Side-chain changes in a minibinder against a universal stress protein

The target was a universal stress protein from Polynucleobacter, with the sequence: MKILVPVDGSQNSLKALKYAINLAKGLTAKSSIVVINVHDDSSFNYINQFVTYEDIKNFLIENSQKEMKPAQKLLAKSDITHSFIIEIGNISETILSIADKEKVGLIVIGSKGRSELSDILLGSVAHRITHKAKQPVLVVK

The starting minibinder had the sequence: MDAEFLRAIAALAFELAREGGDEPVELAVPLSDDGVEYFDFDGDPEEQERVARRFDELLRRRR

Predicted starting complex, target first:
């Protein structure tokens, strides 16, 4: 069974991944973890007037690789089968679409992303995913 | 969605909470009417049993 874990380089997303690893260890059926990183491209529509699309894409891929490094290190220490996905697009819509395509049984997410304030109980991405996902969503606070 | 899977997830969440986990978690379970039901896991054994019964109710076939 597949568990989808979005990461954005924040400590909250790494907490969610650590939780998903511990959960996968306890399941009797073999589970795998799919880690996804999504970069929002909406602000780059304006910038595309000044730089090439290839430059934007390479910049986003490089940032995704940096954000994924802690997740890669954490999973390399585990015995859990895993894979990594990098996407560019609307964050919540892309996560929901990939969850359906990969036929995941569970989404595990942090309650907040890297830009949300500590006094917010639930970030906008997590809120959309919990309300729109067809799969159960485990929110790690 | 499989009730046995949800129960396994909940049991593990309660176990992790009881073992000194300081990361509170919430499970959002989609309902057939576009609603969502939320379940908290705080290590309380009485809550664990109540959650398991609720999963059986949510996923029970009505025939």
């Amino acid at each position: 069974m597949k568990i989808l874990v979005p990461v954005d380089g924040s400590q909250n997303s790494l907490k969610a991944l650590k939780y998903a690893i511990n959960l996968a260890k306890g399941l009797t059926a073999k589970s795998s973890i799919v880690v996804i990183n999504v970069h929002d491209d909406s602000s780059f529509n304006y910038i595309n007037q000044f730089v090439t699309y290839e430059d934007i894409k390479n910049f986003l891929i490089e940032n995704s690789q940096k954000e994924m490094k802690p997740a890669q290190k954490l999973l390399a220490k585990s015995d859990i089968t895993h894979s990594f996905i990098i996407e560019i697009g609307n964050i919540s819509e892309t996560i929901l679409s990939i969850a359906d395509k990969e036929k995941v049984g569970l989404i595990v997410i942090g309650s907040k992303g890297r830009s949300e304030l500590s006094d917010i109980l639930l970030g906008s991405v997590a809120h959309r995913i919990t309300h729109k996902a067809k799969q159960p969503v485990l929110v790690v606070k | 969605m499989d009730a046995e899977f949800l129960r396994a997830i909940a049991a593990l969440a309660f176990e992790l909470a009881r073992e000194g986990g300081d990361e509170p978690v919430e499970l959002a379970v989609p309902l057939s009417d576009d609603g969502v039901e939320y379940f908290d896991f705080d290590g309380d054994p009485e809550e664990q049993e109540r959650v398991a019964r609720r999963f059986d109710e949510l996923l029970r076939r009505r025939r």

All structures and outcomes described here were computed, and none was measured in an experiment.

The first candidate, carrying the binder changes L16I, V25M, E26Q and P30N, ranked worse than the start. The binder adopted a different pose: positions 16 and 25 left the surface around target Y19, and position 26 exchanged its backbone pairing with target V139 for a hydrogen bond to the backbone of H131. No single change could be blamed.

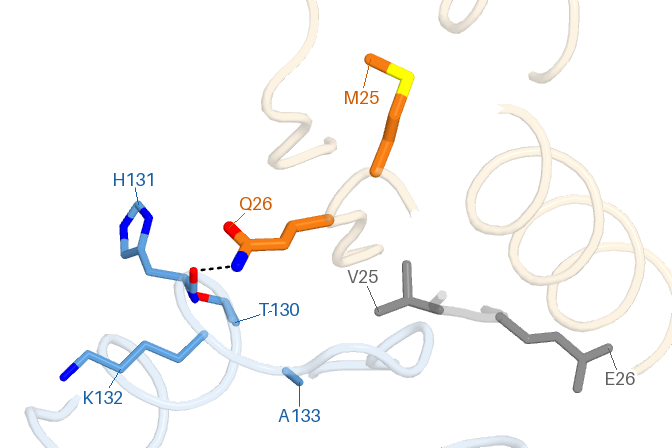
E26Q and V25M near target T130 to A133, with the old binder laid onto the new pose, old side chains in gray, new ones in orange and target residues in blue. Only one of the repeated predictions is pictured each time, with dashes for its possible hydrogen bonds; the text goes by what most predictions agree on, which may be fewer bonds.

Combining F5Y, E23D, E26Q and V36A left the prediction about level with the start, which was retained. D23 formed a salt bridge with target K15, but Y5 lost target L106 and A36 no longer reached H131, so gains and losses may have cancelled.

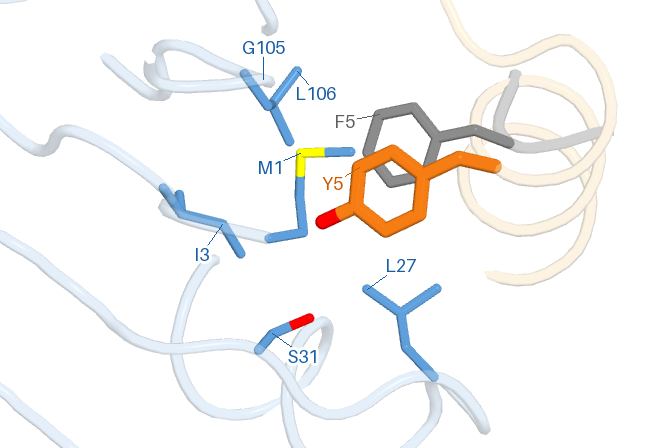
F5Y beside target M1, L27 and L106.

With L16M, V25T, E26Q and Y38F, the next candidate came out ahead and became the best design so far. M16, T25 and Q26 largely preserved the earlier contacts. F38 replaced a hydrogen bond to target H131 with packing against both T130 and H131, while binder I9 and F41 gained nonpolar contacts. Better packing may explain the gain, although no change was isolated.

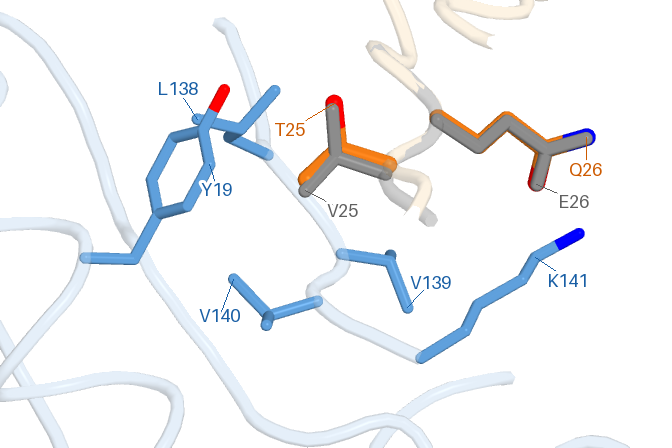
V25T and E26Q beside target Y19 and L138 to K141.

A candidate with M1E, L6I, E23D and V36S ranked far worse, and its position on the target could not be modelled reliably. Binder M1 and L6 had rested against target P136, V36 against H131, and E23 had paired with K15. Placing polar groups at packing sites was one plausible cause.

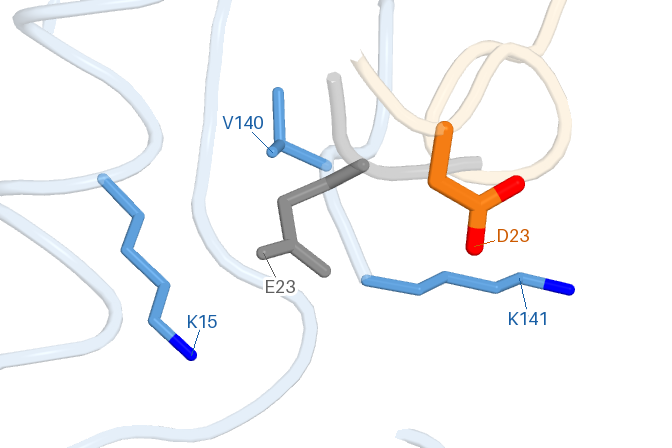
E23D near target K15, V140 and K141, with the variant laid onto the earlier pose.

The single change F5D ranked better and was carried forward. This helix position had contacted target M1, L27 and L106, whereas aspartate retained only M1, so local packing did not explain the result. The benefit may have arisen elsewhere: binder D40 gained a salt bridge with target K141, I9 reached target M1, and P30 reached P136.

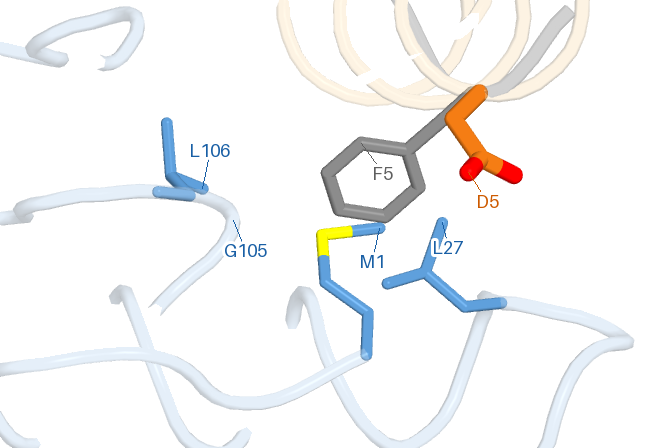
F5D beside target M1, L27, G105 and L106.

V36I made no appreciable difference and was not kept. Isoleucine lay against target H131 as valine had, but binder F38 lost its contacts with T130 and H131, suggesting that the extra methyl group merely displaced a neighbor.

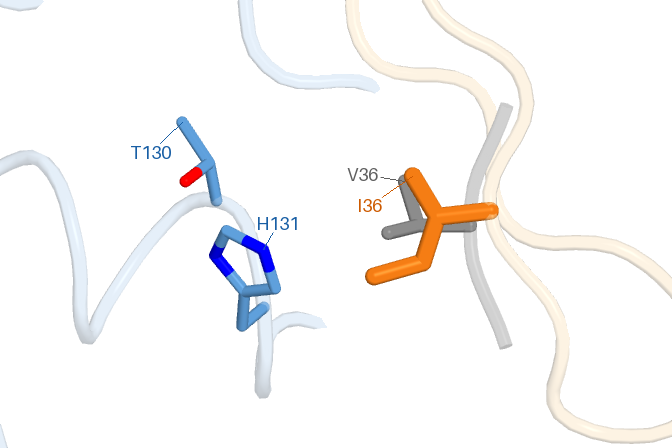
V36I beside target T130 and H131.

Together, M16L, E23R and A28T came out far behind in the prediction. L16 kept target Y19 but lost N22, the backbone hydrogen bond to target K141 moved from binder P24 to R23, and T25 lost Y19 and V140. T28 preserved alanine's contacts. Reversing a charge near target K15 and K141 may have disturbed the loop leading into the binder's first strand.

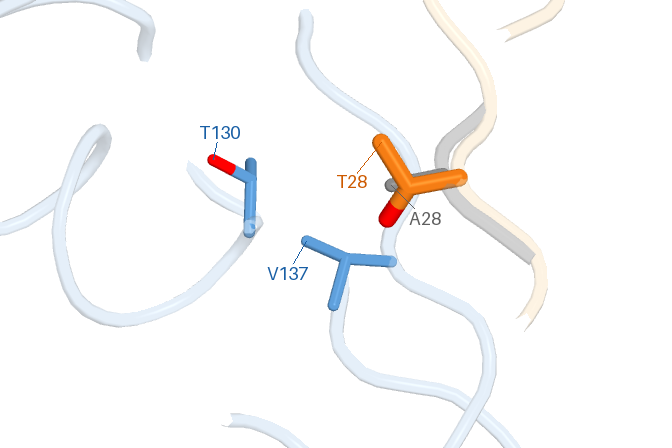
A28T beside target T130 and V137.

The candidate bearing A13N, M16W, P24W and P30W ranked far worse, with no dependable placement on the target. The prolines had flanked the paired stretch of strand, P24 at target K141 and P30 against K134 to P136. Losing their backbone restraint, or having to accommodate three tryptophans, could have disrupted the fit.

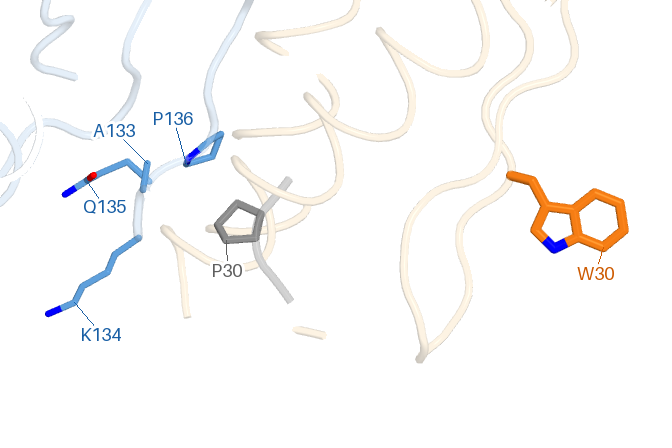
P30W near target A133 to P136, with the variant laid onto the earlier pose.

L27I with D40W fell far behind the best design so far. I27 still touched target L138 and added P136, but W40 found no stable partner to replace the salt bridge with K141. Binder P24 also lost its backbone bond to K141, and E23 left K15, suggesting that the modelled hold on both target lysines had loosened.

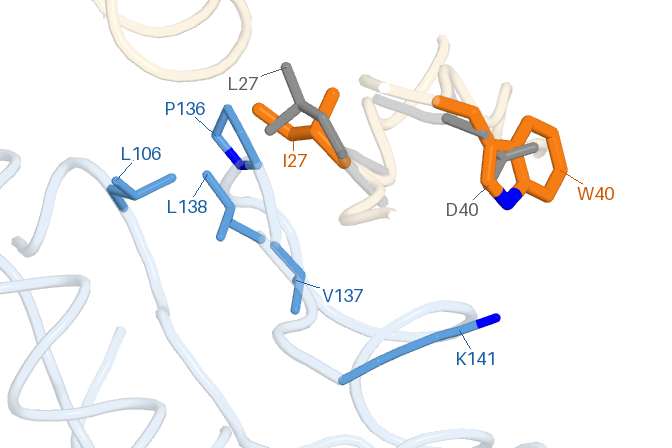
L27I and D40W with target P136, L138 and K141.

On its own, P24L ranked worse. The backbone hydrogen bond to target K141 survived, but the adjacent binder E23 lost contact with K15. Proline's rigid ring probably helped to orient this loop.

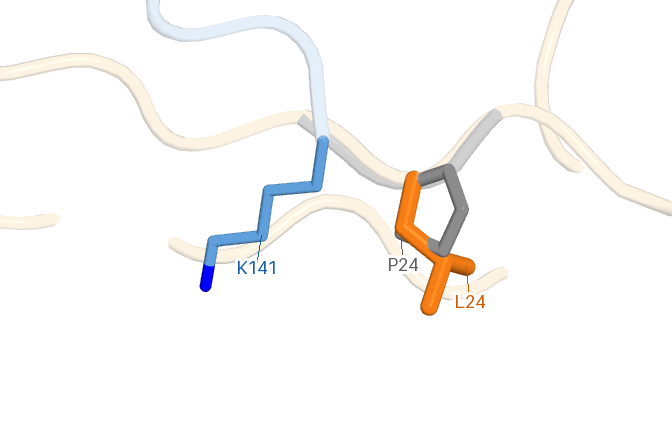
P24L beside target K141.

The pair V36A and F38M came out behind. V36 and F38, on the binder's second strand, had together covered target T130 and H131; alanine only grazed T130, and methionine made no lasting contact. The salt bridge from binder D40 also disappeared, consistent with a less securely seated strand.

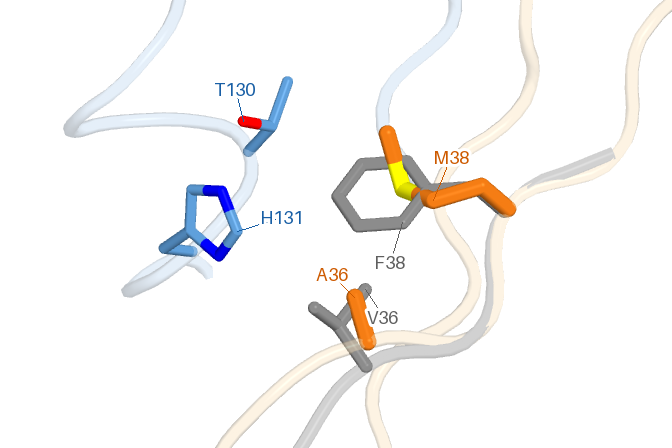
F38M and V36A beside target T130 and H131.

Shortening one binder side chain, through L27A, gave a far worse ranking and left the binding pose uncertain. The leucine had packed against target L138, between the backbone bonds made by binder Q26 and A28. It probably anchored that pairing, and may also have supported the binder's own fold.

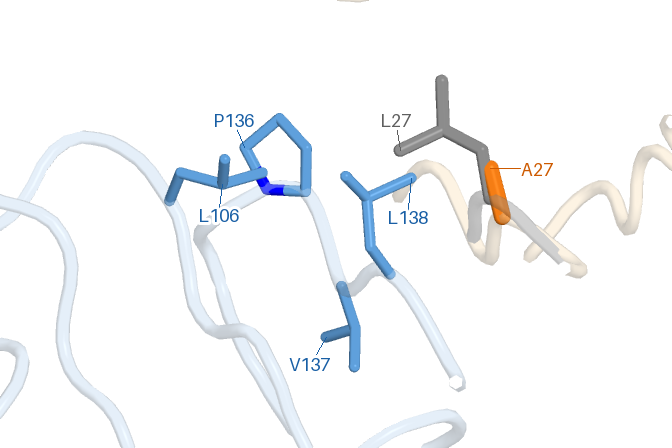
L27A near target L106 and P136 to L138.

A13I, M16F, L27V and A28L together ranked far worse, and no reliable complex emerged. These changes enlarged two residues facing target Y19 and another facing T130, while shortening the leucine against L138. All were nonpolar, which suggested that shape mattered as well as hydrophobicity.

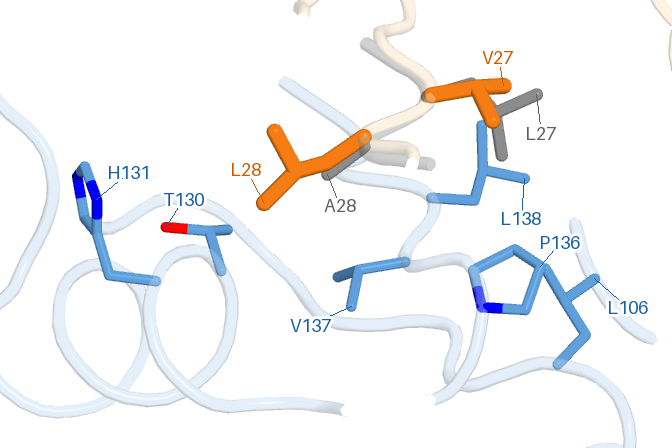
A28L and L27V near target T130, V137 and L138.

A13Y alone came out far behind. Alanine had scarcely reached target Y19, whereas tyrosine packed against both Y19 and L138. However, binder T25 lost L138 and D40 lost its salt bridge with K141, so the large ring may have gained its contacts by crowding the strands.

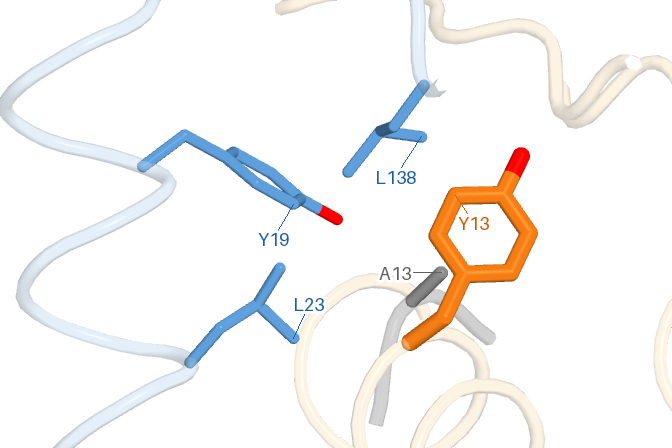
A13Y beside target Y19, L23 and L138.

The combination of A13S, E23D, F38A and D40I ranked far worse and could not be placed with confidence. It removed both the ring against target T130 and H131 and the charge paired with K141, plausibly depriving the second strand of two supports at once.

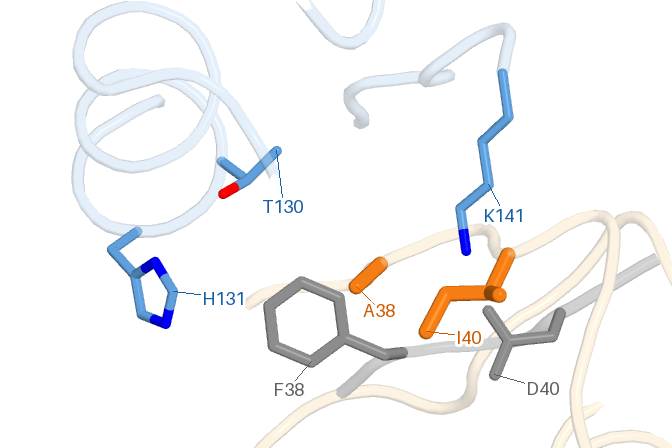
D40I and F38A near target T130, H131 and K141, with the variant laid onto the earlier pose.

A candidate with D5F, A13L and R63Q came out ahead and became the best design so far. The restored F5 contacted target M1, L27, G105 and L106, while position 63 still made no lasting contact. L13 reached target Y19 and L138, as tyrosine had, but without the accompanying losses at binder T25 and D40. Leucine may have filled this space without crowding it, although its contribution was not isolated.

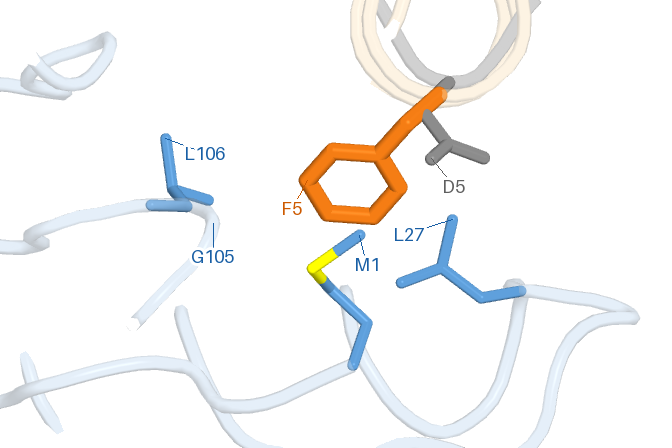
D5F beside target M1, L27, G105 and L106.

Adding A8Q and I9L produced a better ranking, and both were kept. Where alanine had only brushed target L27, Q8 packed against L27 and T28 and hydrogen-bonded to T28. L9 retained target L23 and traded L27 for L106, which binder F5 gave up. The pair appeared to extend the interface onto the target loop while preserving nonpolar coverage.

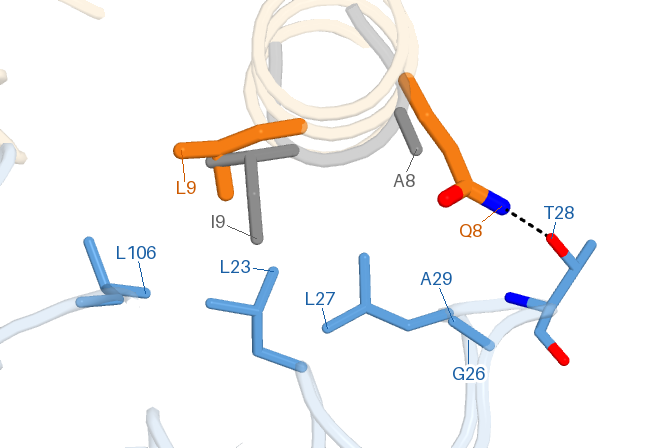
I9L and A8Q beside target L23, L27, T28 and L106.

With F5K, L6A and L13K, the candidate came out far behind the best design so far, and its placement on the target was uncertain. Binder F5 had lain against target M1 and L27, L6 against target P136, and L13 against target Y19 and L138. Charged lysines were probably ill suited to these largely nonpolar surfaces, and alanine may have been too short to reach P136, but the three effects could not be separated.

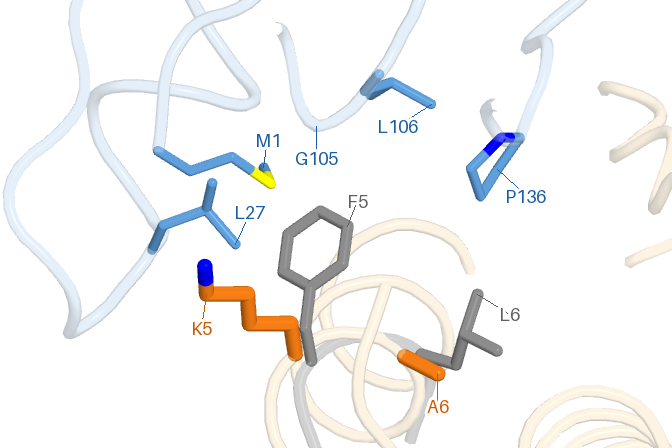
F5K and L6A near target M1, L27 and P136, with the variant laid onto the earlier pose.

The candidate that introduced A8Q and I9L was therefore the best overall, and it ranked far better than the start. It carried A8Q, I9L, A13L, L16M, V25T, E26Q, Y38F and R63Q, giving the sequence: MDAEFLRQLAALLFEMAREGGDEPTQLAVPLSDDGVEFFDFDGDPEEQERVARRFDELLRRRQ

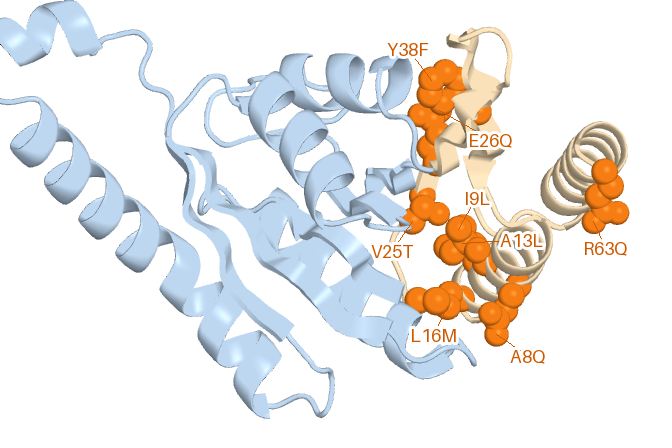
The final complex, with the target in pale blue, the binder in pale orange and side chains that differ from the start as orange spheres.

Overall, the predictions favored a binder that paired a strand with the target's terminal strand, through backbone bonds from positions 24, 26 and 28 to target K141, V139 and V137. Single changes supported proline at 24 and, especially, leucine at 27 against target L138. Alongside, the favored helix presented nonpolar side chains at 9, 12, 13 and 16 to the surface around target Y19, L23 and L27, with glutamine at 8 bonding to T28. Position 5 was more permissive, as both phenylalanine and aspartate appeared in improved designs.

On the second strand, the predictions favored valine at 36 and phenylalanine at 38 against target H131. Acidic residues at 23 and 40 appeared to suit the nearby target lysines, although they were changed only in combinations and neither formed a salt bridge in the final model. The changes to avoid were alanine at 27, tyrosine at 13 and leucine at 24, and, less certainly, lysines at 5 and 13, a positive charge at 23, bulky residues along the paired strand, or loss of packing at both 36 and 38.